# Editing a minibinder against the Gcv operon activator

The binder covers a largely hydrophobic surface of the Gcv operon activator from Pseudomonadota, where an exposed β-strand runs beside helices rich in aromatic side chains. The 75-residue minibinder pairs one of its own strands with that strand and rests its helices alongside.

Target sequence: MNKKLPPLNALKAFESAARHLNFTKAAEDLFVTQAAVSHQIKLLEDFLGASLFHRRNRLLELTELGAQYFYEVQPLLEQIALATDKIRQQSSRQILTISVPQTFGMHWLVPRLADFHEKYPEVEVRIKGVDQDEGLLGKETDVAIYYGKGIGKVWNLSV

Starting binder: QNFSLEEELKKRIFFIRFPKKFESIVIAEFRKKHPGIELSLDEDGNVIATVTYKQLKEVFAHGGILELLIEYLNQ

Every structure and outcome here is computed, not measured. Each design is built from, and compared with, the best one so far, called the working design.

## L56K

Binder L56, in helix 3, lies against target F104 and I145. Replacing it with lysine is predicted to impair binding severely, and no reliable pose emerges. The likely cause is a charge pushed into a hydrophobic patch with nothing to compensate it.

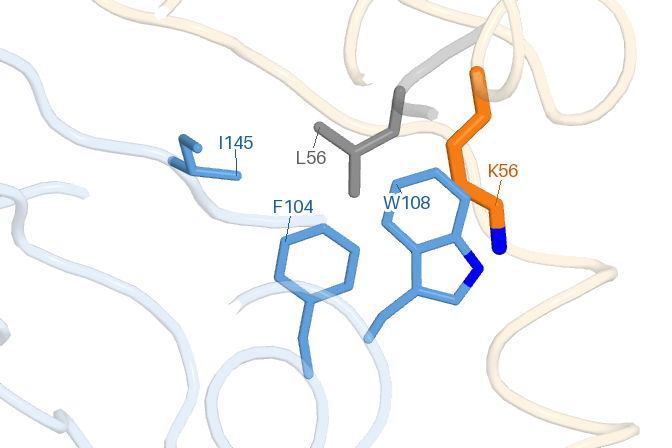
L56K with target F104, W108 and I145; close-ups show the old side chain in gray, the new in orange and target residues in blue. These views use one predicted model apiece and draw its polar contacts as dashes; only those that persist from model to model count as bonds in the text.

## L39Q

Binder L39, in strand 2, makes no steady contact with the target. Glutamine here is predicted to improve binding, and this becomes the working design.

Q39 makes no steady contact either. Elsewhere, binder E6 gains a salt bridge to target R112, L9 reaches target W108 and F14 reaches target F104, while other packing is lost. Any benefit is presumably indirect.

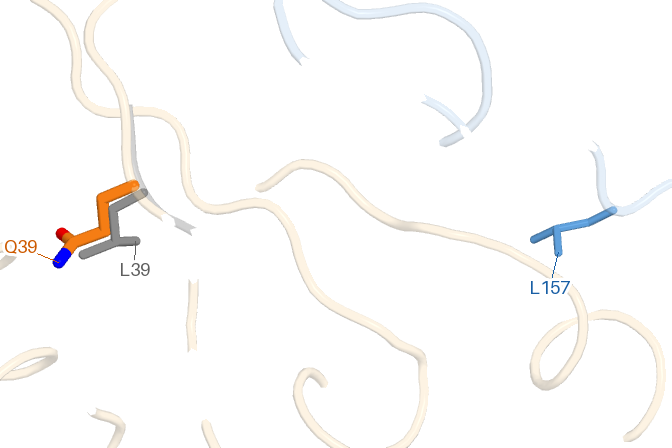
L39Q with target L157.

## Q1H

Q1, at the binder's N-terminus, has no lasting target contact. Histidine is predicted to impair binding, although it too stays clear. The E6, L9 and F14 contacts just gained disappear, and E6 and L9 turn to target H107. Nothing at position 1 explains the result.

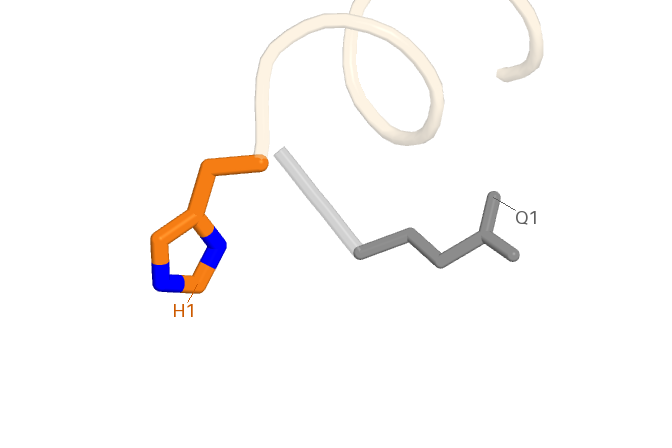
Q1H, with the old binder laid onto the new pose and no target residue close enough to draw.

## L73K

Binder L73, in helix 4, only grazes target Q94 and L96. The edit is predicted to impair binding and is dropped.

The lysine forms a salt bridge with target D142 and a hydrogen bond to the backbone of target I95, but binder I70 and E71 lose their hold on target Y120. The new polar contacts may not repay that loss.

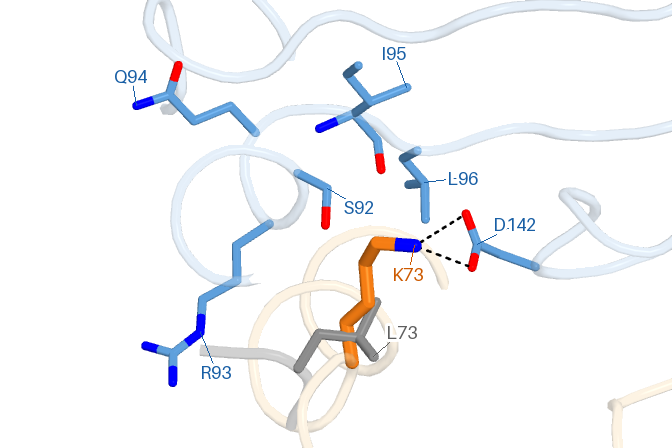
L73K with target Q94, I95, L96 and D142.

## F15Y

Binder F15, in strand 1, pairs its backbone with target Y146 and leans on Y146 and G148. With tyrosine, the prediction is impaired binding.

Those contacts all survive, and the added hydroxyl finds no steady partner. Binder E6 and L9 again move to target H107, but the local contacts offer no explanation.

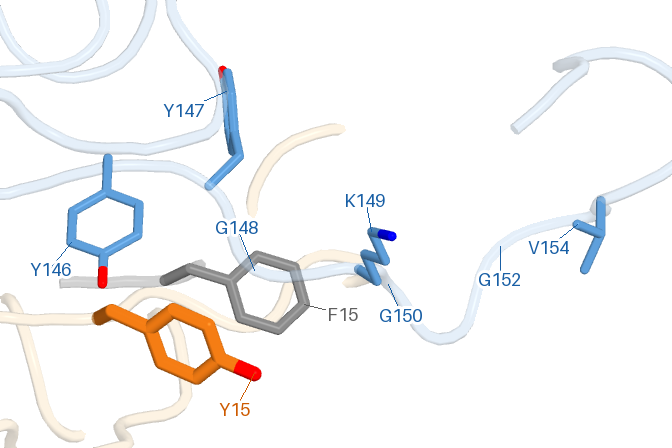
F15Y with target Y146, Y147 and G148.

## K11Y + F15Y + D42M + Y53W

Binder K11 and D42 have no steady target contacts, F15 pairs with target Y146, and Y53 hydrogen-bonds to and rests on target W108. Together, these edits are predicted to impair binding greatly.

Y11 and M42 stay unengaged, while Y15 adds a hydrogen bond to the backbone of target K149. W53 touches target F104 and W108 but loses the hydrogen bond, and binder L9 loses both rings. The larger side chain may crowd this area, though no edit can be singled out.

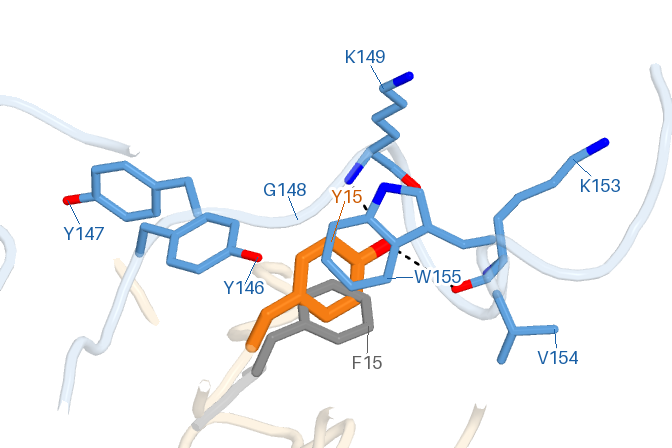
F15Y with target Y146, G148 and K149.

## L9Y + K11R + R12M + F60A

Binder L9 sits on target F104 and W108, R12 on target Y147, and F60 on target L109 and I145; K11 has no steady partner. The combination is predicted to impair binding sharply.

Y9 keeps its neighbors and adds target Y147, which M12 also touches, while R11 stays free. A60 merely brushes target W108. A cavity left by the missing phenyl ring is a plausible, though unisolated, cause.

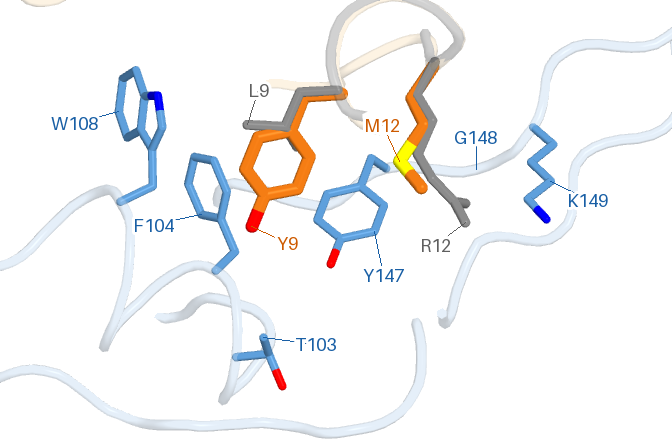
L9Y and R12M with target F104, W108 and Y147, the old binder laid onto the new pose.

## R12K + I16V + L56A + L73I

Binder R12 contacts target Y147, and L56 contacts target F104 and W108. I16 skims target V143 to I145, and L73 skims target Q94 and L96. These edits are predicted to impair binding heavily, and the pose shifts.

K12 keeps target Y147, V16 meets target I145 and I73 remains marginal. A56 retains only target F104, so lost hydrophobic bulk may contribute.

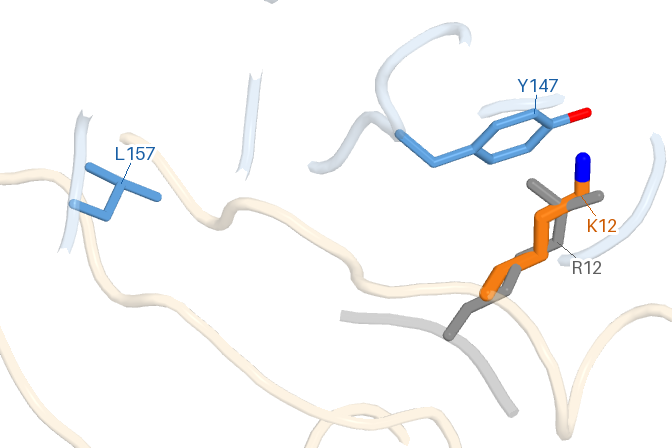
R12K with target Y147 and L157.

## E6Q + F14P + E67L + L69V

Binder E6 and E67 form salt bridges with target R112 and K119, respectively. F14 lies on target F104 and Y147, and L69 lightly touches target D142 and V143. The set is predicted to impair binding drastically, leaving no trustworthy pose.

Both acidic partners are removed, and proline, lacking a backbone NH, could distort the binder's pairing strand. Either change might be responsible.

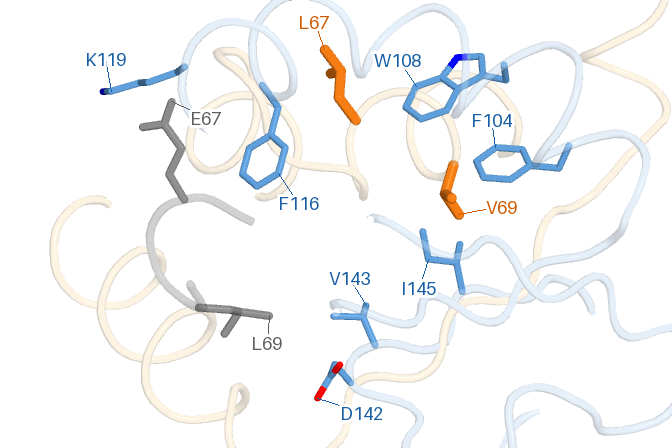
E67L and L69V with target F116, K119, D142 and V143, the variant laid onto the earlier design's pose.

## R12W + I13S + F14T + I48V

Binder R12 and F14 contact target Y147, with F14 also on F104. I13 rests on target W155, and I48 just reaches target Y146. The design is predicted to impair binding, with a shifted pose.

W12 spreads over target Y147 to K149, S13 hydrogen-bonds to the backbone of target G148 and G150, and V48 changes little. T14 loses target F104. The new contacts may not offset the hydrophobic packing given up.

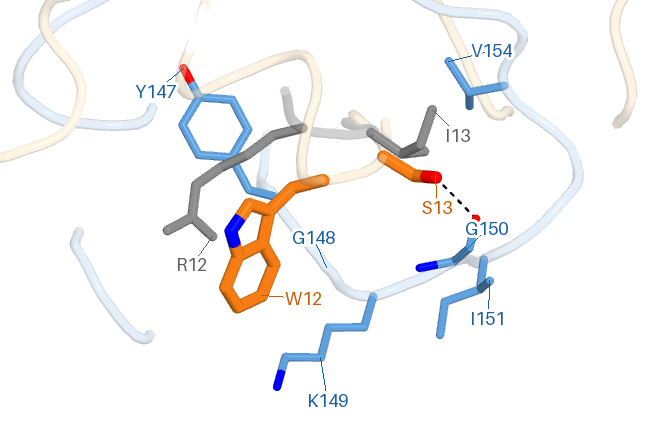
I13S and R12W with target Y147 to G150, the old binder laid onto the new pose.

## L9H + K11I + F15Y + L66I

Binder L9 touches target F104 and W108, K11 is free, F15 pairs with target Y146, and L66 nestles among target L96, I98 and F116. This group is predicted to impair binding substantially, and the binder moves.

H9 trades target W108 for a hydrogen bond to Y147, I11 reaches target W155, and Y15 keeps its contacts. I66 leaves target L96 and adds L113 and V125. Its β-branched shape may seat helix 4 differently, but the cause is unresolved.

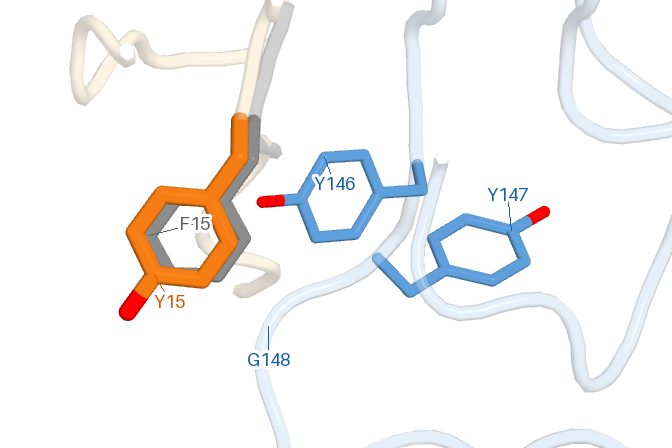
F15Y with target Y146, Y147 and G148, the old binder laid onto the new pose.

## Q39L + L68V + I70Q + L73K

Binder Q39 and L68 lack steady target contacts. I70 lies against target L96, F116, Y120 and V123, and L73 grazes target Q94 and L96. Together the edits are predicted to improve binding, giving a new working design with leucine restored at 39.

L39 and V68 stay off the interface, Q70 keeps target Y120 and V123, and K73 again engages target D142 and the I95 backbone. Since L73K alone was unfavorable, its value may depend on the accompanying edits, none of which can take sole credit. Binder E6 also leaves target R112 for H107, so that switch does not reliably signal a poorer design.

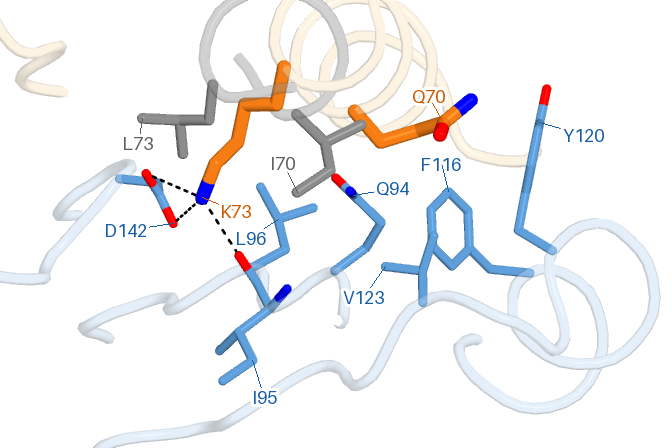
I70Q and L73K with target I95, Y120, V123 and D142.

## R12Q + L56I + L66V + E67A

Binder R12 contacts target Y147, L56 target F104 and I145, and L66 target L96, I98 and F116. E67 lies along target F116 and Y120 and forms a salt bridge with K119. The prediction for this set is impaired binding.

Q12 and I56 preserve their contacts, but V66 and A67 lose all steady ones. These shorter side chains probably loosen helix 4's grip.

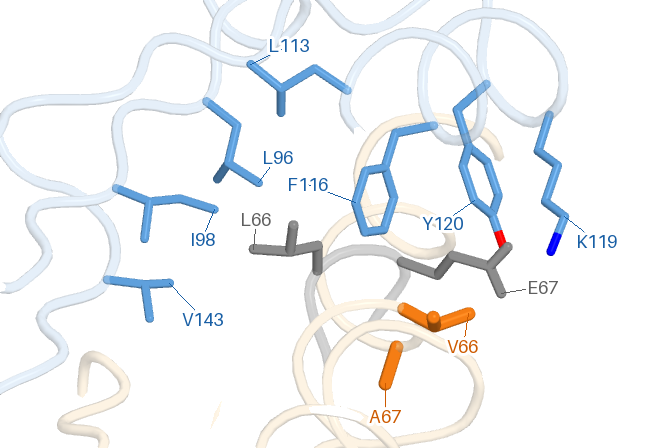
L66V and E67A with target L96, I98, F116, K119 and Y120.

## P19I

Binder P19, in the loop after strand 1, touches target L137 and D142. Isoleucine is predicted to impair binding markedly.

It gains a backbone hydrogen bond with target D142 but leaves L137, and binder R17 loses its bond to the backbone of target E134. Proline's rigidity may be what holds this stretch in place.

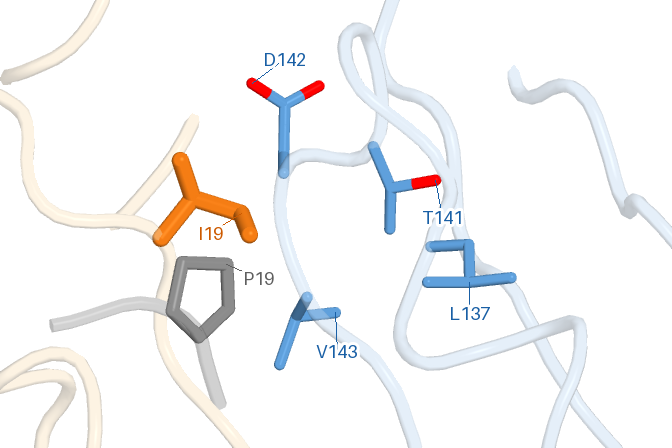
P19I with target L137 and D142.

## F15Y

In the current working design, binder F15 pairs with target Y146 and touches Y146 to G148. This time tyrosine is predicted to leave binding about unchanged, and it is not adopted. It keeps the pairing and loses only target G148 locally. The hydroxyl's effect seems to depend on the surrounding sequence.

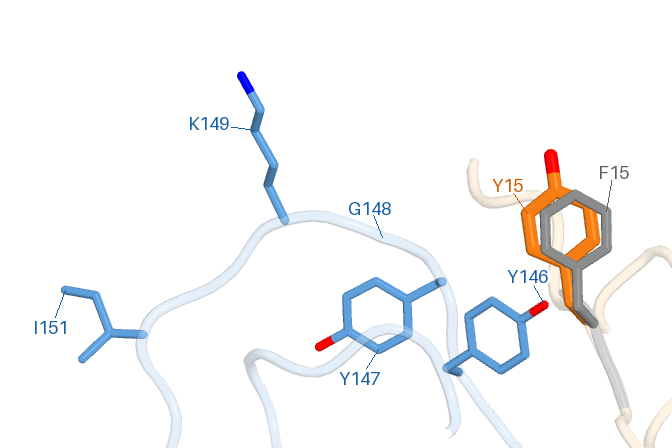
F15Y with target Y146, Y147 and G148.

## S40A

Binder S40, in strand 2, has no steady target contact. Alanine is predicted to make little difference to binding, so serine stays. The methyl group touches target V154, probably too peripheral a contact to matter.

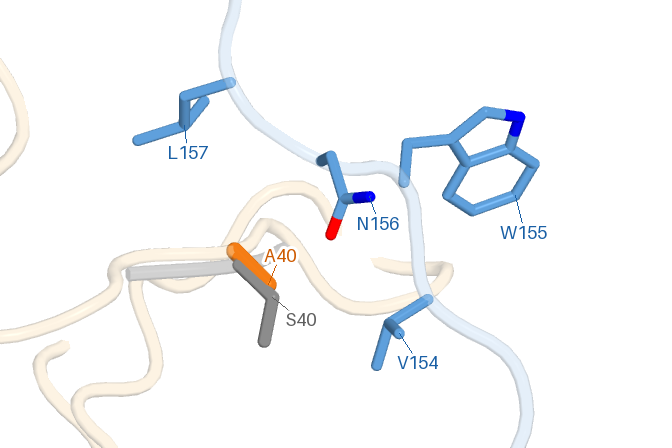
S40A with target V154 to L157.

## What this target wants from a binder

The best design carries L68V + I70Q + L73K relative to the start. It has a confidently modelled interface and is predicted to bind far better than the starting binder.

Final binder: QNFSLEEELKKRIFFIRFPKKFESIVIAEFRKKHPGIELSLDEDGNVIATVTYKQLKEVFAHGGILEVLQEYKNQ

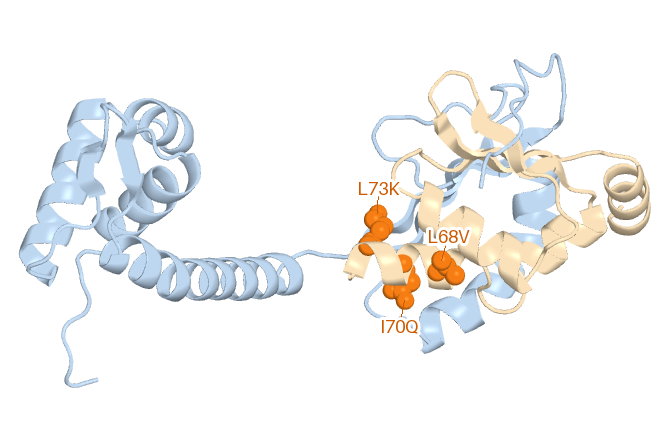
The final complex, with the target pale blue, the binder pale orange and side chains that differ from the start as orange spheres.

The predictions favor keeping the strand pairing, in which binder I13, F15 and R17 bond to the backbone of target G148, Y146 and A144, followed by a rigid P19. Phenylalanine suffices at 15, where tyrosine never helped.

They also favor full-sized hydrophobic side chains: binder L56 on target F104 and I145, F60 on target W108, L109 and I145, and L66 on target L96, I98 and F116. At the rim, they favor binder E67 opposite target K119, and K73 opposite target D142 when accompanied by L39, V68 and Q70. Apart from L56 and P19, these side-chain preferences rest mostly on grouped edits.

The changes to avoid are a charge at 56, replacing P19 with isoleucine and, less certainly, shrinking the hydrophobic anchors or putting proline in the pairing strand. An added hydrogen bond or salt bridge is not enough by itself to improve predicted binding.